The starting design was an antibody Fv directed at stage V sporulation protein G from Bacillota. Its heavy chain lay mainly across the target's strands, while its light chain reached over a loop to a helix.

Target sequence: MQISEVRLKKRDGDDKFLASGSITFEGMFVVSGIKVMRAKSGDLFVAYPSWKNSDGEYKDVCFPMTKALREDINMQVLSKYEEL

Starting design: VH: QVQLQQSGPRLVRPSQTLSLTCAISGDSIDDYTDAWSWIRQSPSRGLEWLGRTIYRSSFANDYAVSVKSRITVNPDTSRNQFTLQLNSVTPEDTALYYCARMDTKGSLASGYFDYWGQGTLVTVSS VL: QSALTQPASVSGSPGQSITISCTGTSSDIGYGLAFSWYQQHPDKAPKVLLYEGDERASGVSSRFSGSKSGNTASLTISGLQAEDQADYHCSSVNFDQEVVFGGGTKLTVL

This is the structural model for those sequences.
Amino acid sequence: MQISEVRLKKRDGDDKFLASGSITFEGMFVVSGIKVMRAKSGDLFVAYPSWKNSDGEYKDVCFPMTKALREDINMQVLSKYEEL
Amino acid sequence: QVQLQQSGPRLVRPSQTLSLTCAISGDSIDDYTDAWSWIRQSPSRGLEWLGRTIYRSSFANDYAVSVKSRITVNPDTSRNQFTLQLNSVTPEDTALYYCARMDTKGSLASGYFDYWGQGTLVTVSS
Amino acid sequence: QSALTQPASVSGSPGQSITISCTGTSSDIGYGLAFSWYQQHPDKAPKVLLYEGDERASGVSSRFSGSKSGNTASLTISGLQAEDQADYHCSSVNFDQEVVFGGGTKLTVL
Repeated sequence: MQISEVRLKKRDGDDKFLASGSITFEGMFVVSGIKVMRAKSGDLFVAYPSWKNSDGEYKDVCFPMTKALREDINMQVLSKYEEL
Repeated sequence: QVQLQQSGPRLVRPSQTLSLTCAISGDSIDDYTDAWSWIRQSPSRGLEWLGRTIYRSSFANDYAVSVKSRITVNPDTSRNQFTLQLNSVTPEDTALYYCARMDTKGSLASGYFDYWGQGTLVTVSS
Repeated sequence: QSALTQPASVSGSPGQSITISCTGTSSDIGYGLAFSWYQQHPDKAPKVLLYEGDERASGVSSRFSGSKSGNTASLTISGLQAEDQADYHCSSVNFDQEVVFGGGTKLTVL
């Protein structure tokens, strides 16, 4: 599954929540609500959209199911962030 | 360093509520990158995840199906701690209870437990 | 019963390699779902060895490695040492984003 586009908007004034945006897969499917965050270690990472389900639980509404895809998302989203 | 310090009674009578507290130092309970869990261990069942509290825009809880009807996890930001309440206990709830931090790095699916409390052996008996 | 199945015990001699298996359903540990391994010495809390399948936690020897084939994850310990004698637990965050554990494996170093 191939990432065709990453769009990010930089956020000011927060040292942990650095940007938000979207990932488009194969020019056909868009995941919005992607965030670029700073971990306590100082490393940057990608956070996925989450919401409260019918049982009142917060769960990610979408997430990569393979390490390879998660690493590809991290690489492309964080590279895009560094261009901003 | 992150430390998790547990406290609470070690003997609980059947039908009563088991209550434990996990105090956090070196980290904040309302940090987006983590989830805070209760896990128990018994010889017959091994390690068993009971549930977690997680902060996004507010606190929410996820519970294991096996205990969902009886469990509550309560975060407390003013004391930087979270509690376990397990209602209507039976002797089968006798176990060594741990609290643990899950490092999620933004995805629950990638999470793992990097810090554990010292453990509290709770006995449920008359 | 545990959602993930591990052998109750495994043994090996110093210097040998051993493998501990961990098997579940597709929804509990299949596909690319992340899994982790914990070492637990007597009277101690578990300590993470591997996370996200094959990533070593800080300070963990390269003698520990992880892999998965289908619905079976494996922990391999090469060059067994006496201090490796412990209980080993596998864990996964499943399709429902709930945590599941194996029943644990006691490793004896003879």

All structures and outcomes here were computed rather than measured, with each mutation's effect inferred from a predicted interface. Binder residues carry H: or L: for the heavy or light chain and are numbered sequentially, not by an antibody scheme; target residues have no prefix.

In CDR-H1, H:Tyr32 rested against Met37 and Ala47, and H:Thr33 against Phe45. CDR-H2 leaned on Tyr58, while CDR-H3 and CDR-L3 converged on Asp60 and Phe63. CDR-L1 covered Met65, and the acidic CDR-L2 formed salt bridges with Lys67 and Arg70 on the helix.

The first mutant had leucine in place of H:Ile54, which grazed Tyr58, and threonine in place of L:Asn94, which had no lasting target contact. When we introduced the pair, what we saw was steady predicted binding, and the start remained the running best. Leucine settled against Tyr58 and threonine stayed clear of the target. Packing lost elsewhere, on Tyr48, Lys59 and Met65, may have offset any gain.

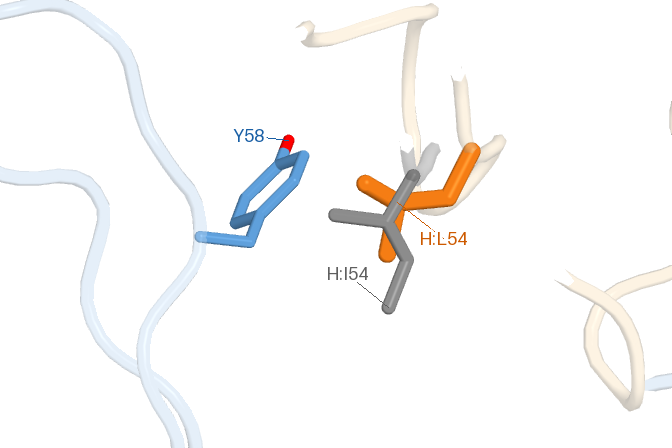
Leucine in place of H:Ile54 beside Tyr58, with the old side chain gray, the new one orange and target residues blue. The close-ups each come from a single predicted structure, whose polar contacts are dashed; the description keeps to bonds found in a majority of the models.

Next came tyrosine in place of H:Gly106, which brushed Phe45 through Tyr48 and Asp60, and aspartate in place of L:Glu55, which paired with Lys67 but lay near Glu71. What happened to predicted binding was that it went up, and both mutations were carried forward. Tyrosine lay against Arg70, and aspartate kept the salt bridge without approaching Glu71. An aromatic ring suits arginine's flat, charged group, and the shorter acid may have eased repulsion; either could explain the gain.

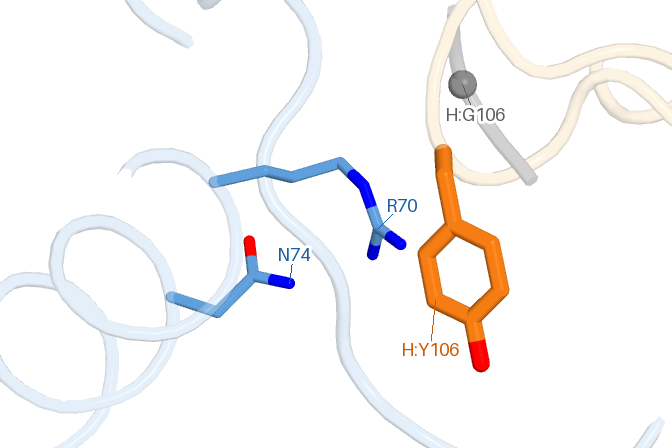
Tyrosine in place of H:Gly106 near Arg70 and Asn74, with the old binder laid onto the new pose.

Glycine in place of H:Ser58, which skimmed Lys52, was paired with tyrosine in place of H:Arg101, whose positive charge sat near Lys40. The predicted outcome for target engagement was a loss. Neither new residue held a target contact. Removing a repulsion might have been expected to help, so the contacts did not explain this result.

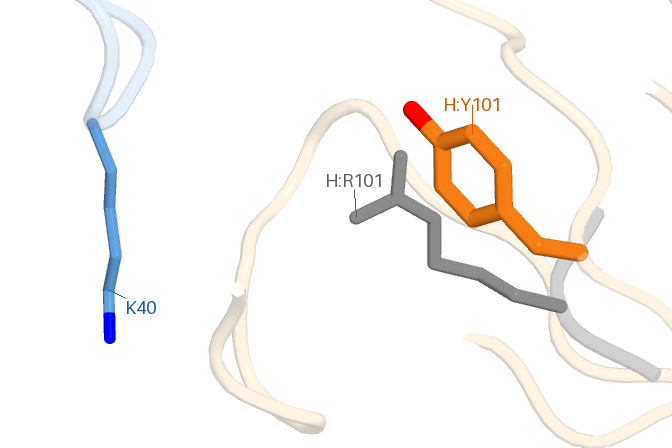
Tyrosine in place of H:Arg101, shown with Lys40.

Another mutant put tryptophan in place of H:Arg56, which leaned on Tyr58, and asparagine in place of H:Ser107, which met Tyr48. Against the running best, modelled binding was weaker. Tryptophan still reached Tyr58, but asparagine left Tyr48. H:Asp27 and H:Asp34 lost their salt bridges to Lys40 while H:Asp30 gained one, suggesting an unhelpful shift of CDR-H1.

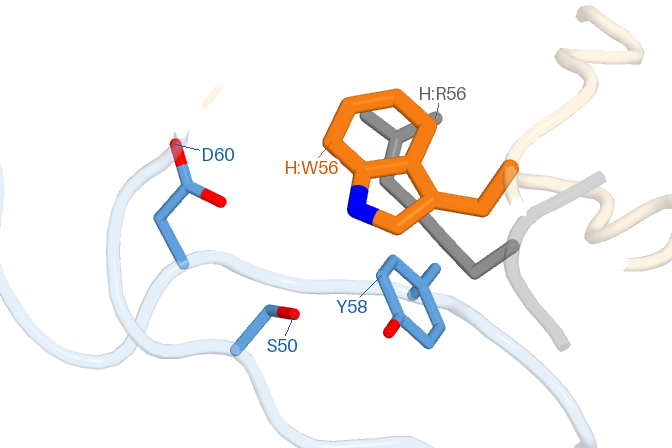
Tryptophan in place of H:Arg56, with Ser50, Tyr58 and Asp60.

Glutamine in place of H:Asp27, a salt-bridge partner of Lys40, came with aspartate in place of H:Leu108, whose backbone hydrogen-bonded to Asp60. With these introduced, we saw far looser predicted binding. No reliable pose emerged, so any explanation was tentative, but the pair removed an attraction and put an acid near another acid.

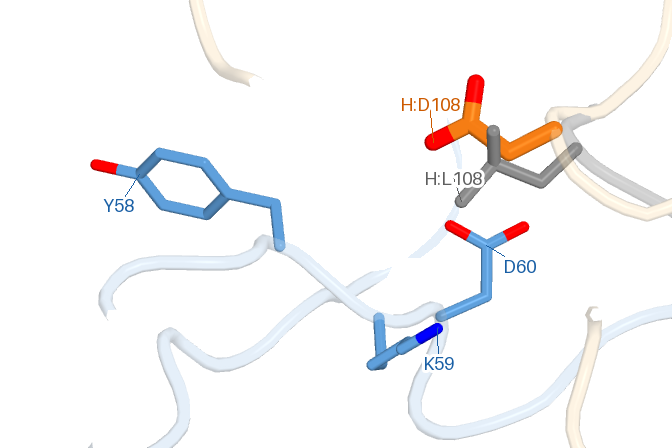
Aspartate in place of H:Leu108, with Tyr58, Lys59 and Asp60.

The light chain then received tyrosine in place of L:Asp55, which paired with Lys67, and arginine in place of L:Gln97, which touched Lys59, Asp60 and Phe63 and hydrogen-bonded to the Asp60 backbone. Computed binding went down sharply. Tyrosine lay along Lys67 and bonded to Glu71, while arginine formed a salt bridge with Asp60. These contacts apparently could not replace the Lys67 charge pair and glutamine's close fit.

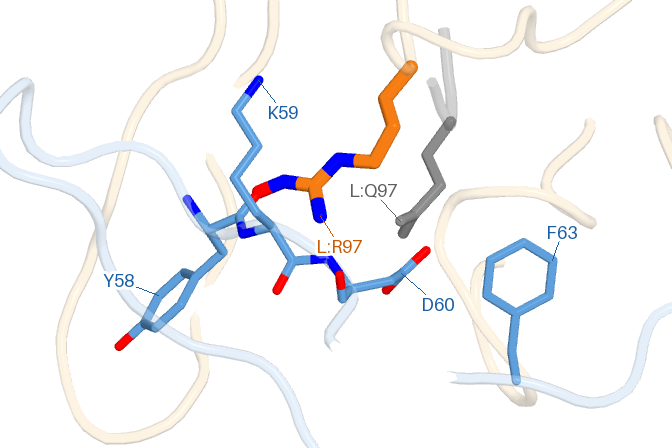
Arginine in place of L:Gln97, with Tyr58, Lys59, Asp60 and Phe63.

The same two sites took asparagine in place of L:Asp55 and tryptophan in place of L:Gln97, alongside phenylalanine in place of H:Tyr32, which now touched Met37, Phe45 and Ala47. The predicted outcome for engagement was essentially no change, so the running best stood. Asparagine hydrogen-bonded to Lys67, tryptophan covered Lys59 and bonded to Asp60, and phenylalanine kept only Met37. New polar contacts elsewhere, with Lys16 and Lys52, may have balanced the losses.

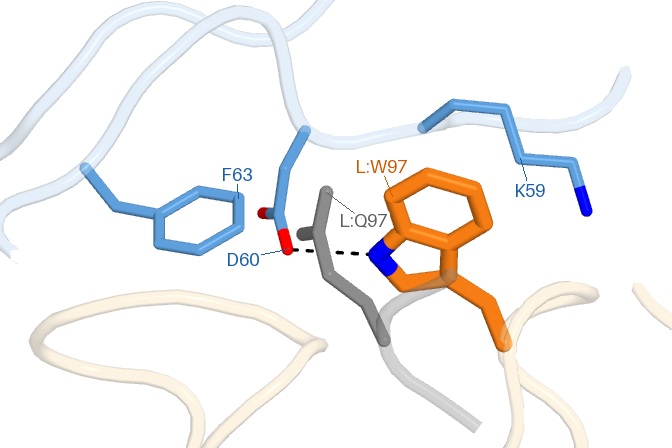
Tryptophan in place of L:Gln97, with Lys59, Asp60 and Phe63.

Methionine in place of H:Ile54, at the edge of Tyr58, was combined with tyrosine in place of H:Leu108, the backbone partner of Asp60. Compared with the running best, predicted binding was weaker. Methionine made no lasting contact, and tyrosine pressed on Tyr58 and Asp60 without the backbone bond. That loss may have outweighed the hydrogen bonds gained elsewhere.

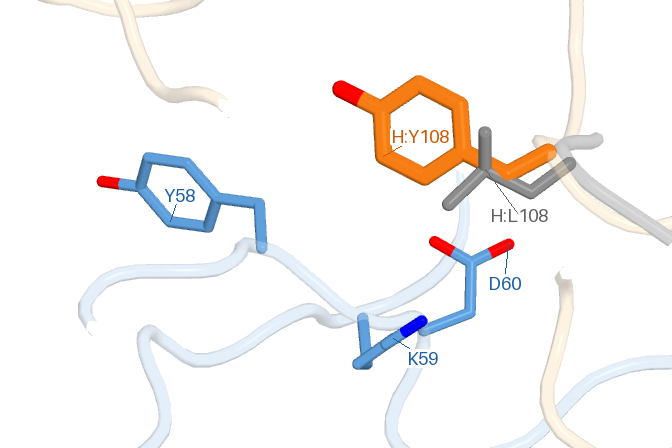
Tyrosine in place of H:Leu108, with Tyr58, Lys59 and Asp60.

The next mutant had lysine in place of H:Tyr32, arginine in place of H:Ser57 and aspartate in place of H:Ser107. The old residues had covered the Met37 patch, grazed Tyr58 and met Tyr48, respectively. When we introduced all three, we saw much looser modelled binding. The complex could not be placed with confidence. One plausible cost was putting lysine's charge against a nonpolar surface.

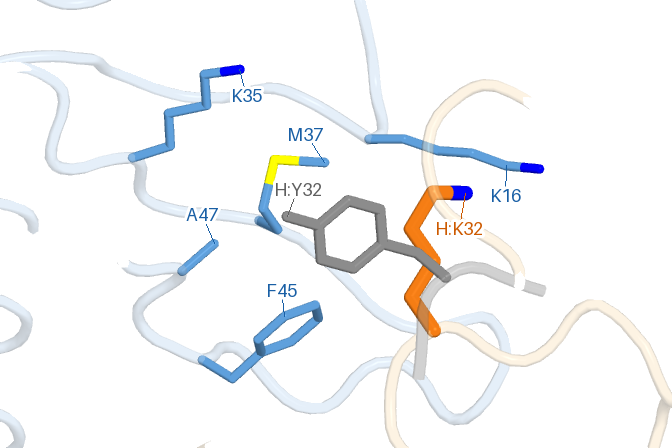
Lysine in place of H:Tyr32, with Lys16, Lys35, Met37, Phe45 and Ala47.

Tryptophan in place of H:Tyr32, threonine in place of H:Arg56 and serine in place of H:Tyr106 altered the partners of the Met37 patch, Tyr58 and Arg70. What happened to expected binding was that it fell steeply. With no trustworthy pose, the cause stayed uncertain, though shortening two packing side chains while enlarging a third could have spoiled the fit.

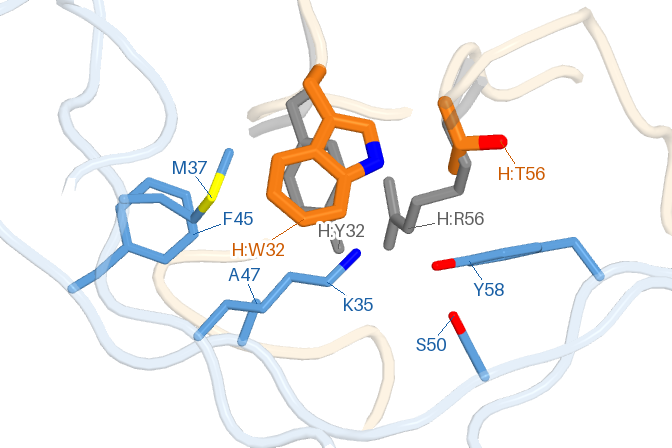
Tryptophan in place of H:Tyr32 and threonine in place of H:Arg56, with target residues including Met37, Phe45, Ala47 and Tyr58.

Tyrosine in place of H:Asn61, which brushed Gly56 and Glu57, accompanied tryptophan in place of L:Asp55, the partner of Lys67. The computed outcome for engagement was a loss. Tyrosine made only glancing contacts, and tryptophan traded the salt bridge for packing on Lys67. As with the earlier tyrosine at that light-chain site, a large ring seemed a poor substitute for a small polar group.

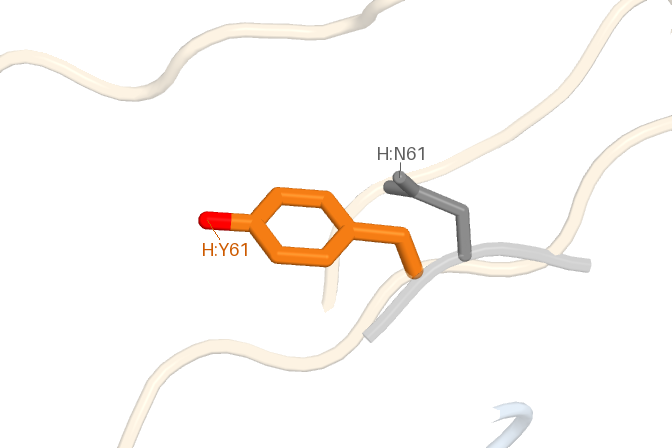
Tyrosine in place of H:Asn61, with no target residue close enough to be drawn.

Then came lysine in place of H:Asp31, which lay against Lys40, and serine in place of H:Ala60, which lay against Tyr58. Relative to the running best, predicted binding was far weaker. No dependable arrangement of the complex was found. The new lysine may have repelled Lys40, and serine's hydroxyl may have suited the Tyr58 ring less well than alanine's methyl group.

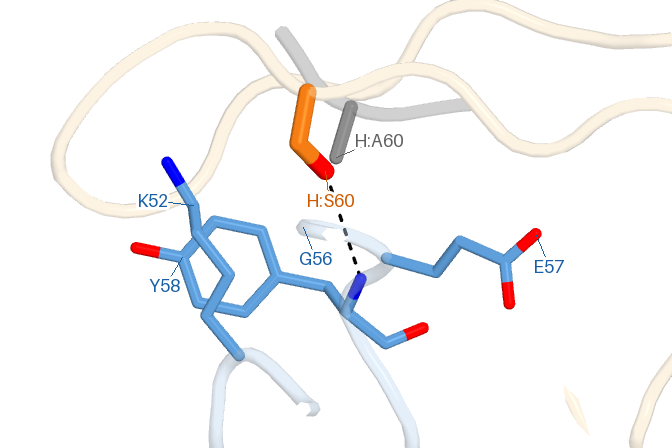
Serine in place of H:Ala60, with Lys52, Gly56, Glu57 and Tyr58.

A light-chain mutant carried proline in place of L:Leu33, which rested on Met65; serine in place of L:Asp96, whose backbone bonded to Lys59; and lysine in place of L:Glu98, which by now only skimmed Lys59. On introducing these, we saw tighter predicted binding, and all three entered the running best. Proline kept little contact with Met65, serine preserved the backbone bond, and lysine formed a salt bridge with Glu57. That new charge pair plausibly helped despite nearby Lys59, although its effect was not isolated.

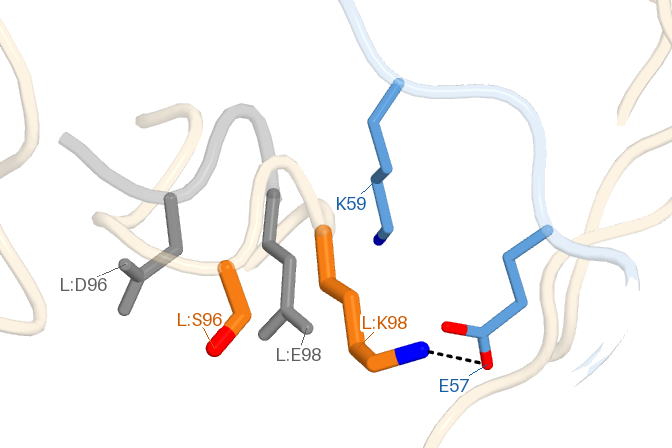
Lysine in place of L:Glu98 and serine in place of L:Asp96, with Glu57 and Lys59.

Leucine in place of H:Ile54, which now sat against Tyr58, was tried again, this time with aspartate in place of L:Ser96, the backbone partner of Lys59. Modelled binding went up, and both mutations were kept. Leucine maintained the Tyr58 contact, while the restored aspartate added a salt bridge to its backbone bond with Lys59. Since the earlier leucine mutant had been neutral, the salt bridge seemed the likelier cause, though the pair was not separated.

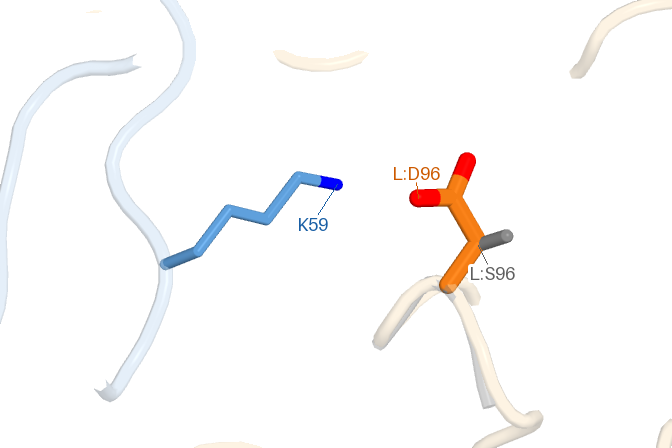
Aspartate in place of L:Ser96, beside Lys59.

Threonine in place of H:Ala60, which touched Tyr58, came with histidine in place of L:Gln97, which touched Lys59 and bonded to the Asp60 backbone. The predicted outcome for engagement was a large loss. Threonine reached Lys52 as well as Tyr58, and histidine kept glutamine's contacts and added a hydrogen bond, so their own contacts did not explain the drop. H:Ser58 did lose a bond to Tyr58, perhaps through crowding by the branched threonine.

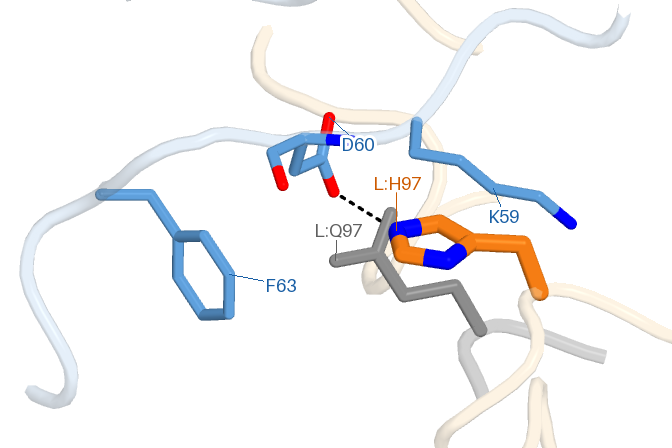
Histidine in place of L:Gln97, with Lys59, Asp60 and Phe63.

Another mutant combined lysine in place of H:Arg52, which lay near Lys59; isoleucine in place of H:Leu108, which held Asp60; and lysine in place of L:Tyr31, which covered Phe63 and Met65. Against the running best, computed binding was weaker. H:Lys52 made no steady contact and isoleucine kept the backbone bond, but L:Lys31 scarcely reached its nonpolar neighbours. That lost packing, along with the loss of the salt bridge from L:Asp96 to Lys59, probably contributed.

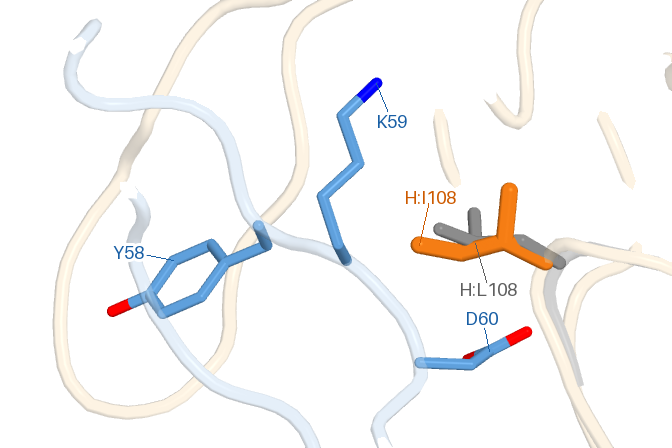
Isoleucine in place of H:Leu108, with Tyr58, Lys59 and Asp60.

Tyrosine in place of H:Ser57, which now hydrogen-bonded to Tyr58 through both backbone and side chain, was paired with lysine in place of L:Pro33, which grazed Met65 and Lys67. When we introduced them, we saw looser predicted binding. Tyrosine lay against Phe17 and Lys35 instead of Tyr58, and lysine found no partner. Giving up the Tyr58 bonds was a likely cost, as was losing the salt bridge between L:Asp96 and Lys59.

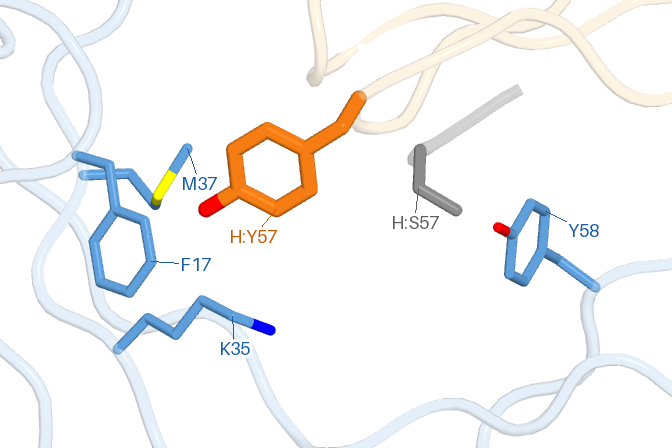
Tyrosine in place of H:Ser57, with Phe17, Lys35, Met37 and Tyr58.

The overall best was the mutant that added H:Leu54 and restored L:Asp96. It differed from the start at H:Leu54, H:Tyr106, L:Pro33, L:Asp55 and L:Lys98, and it was predicted to bind far better, with a confidently modelled interface.

Final design: VH: QVQLQQSGPRLVRPSQTLSLTCAISGDSIDDYTDAWSWIRQSPSRGLEWLGRTLYRSSFANDYAVSVKSRITVNPDTSRNQFTLQLNSVTPEDTALYYCARMDTKYSLASGYFDYWGQGTLVTVSS VL: QSALTQPASVSGSPGQSITISCTGTSSDIGYGPAFSWYQQHPDKAPKVLLYEGDDRASGVSSRFSGSKSGNTASLTISGLQAEDQADYHCSSVNFDQKVVFGGGTKLTVL

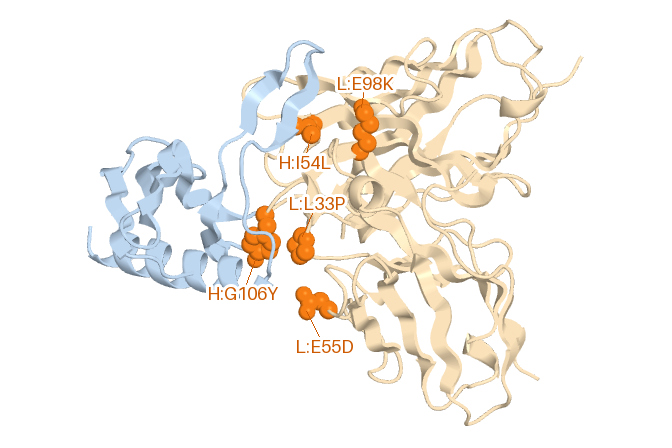
The whole final complex, with the target pale blue, the binder pale orange and the side chains that differ from the start as orange spheres.

Because the mutations came in groups, the lessons for single positions remained inferences. The predictions favored matching the target's charges locally: acids at H:Asp27 and H:Asp34 for Lys40, at L:Glu52, L:Asp54 and L:Asp55 for the basic helix, and at L:Asp96 for Lys59, with the bases H:Lys68 and L:Lys98 facing Glu57. They also favored aromatic packing, by H:Tyr32 on Met37 and Ala47, H:Tyr106 on Arg70, and L:Tyr31 on Phe63 and Met65. Tyr58 was best served by packing from H:Leu54, H:Arg56 and the small H:Ala60, plus hydrogen bonds from H:Ser57 and H:Ser58. Asp60 was held by the H:Leu108 backbone and by L:Gln97, where tryptophan was also tolerated.

The predictions argued against like charges beside Lys40 or Asp60, lysine against the nonpolar patches, large rings replacing L:Asp55 or H:Ser57, and hydroxyl-bearing side chains replacing H:Ala60. Overall, they favored adding complementary charge and packing while leaving the hydrogen bonds along Tyr58, Lys59 and Asp60 intact.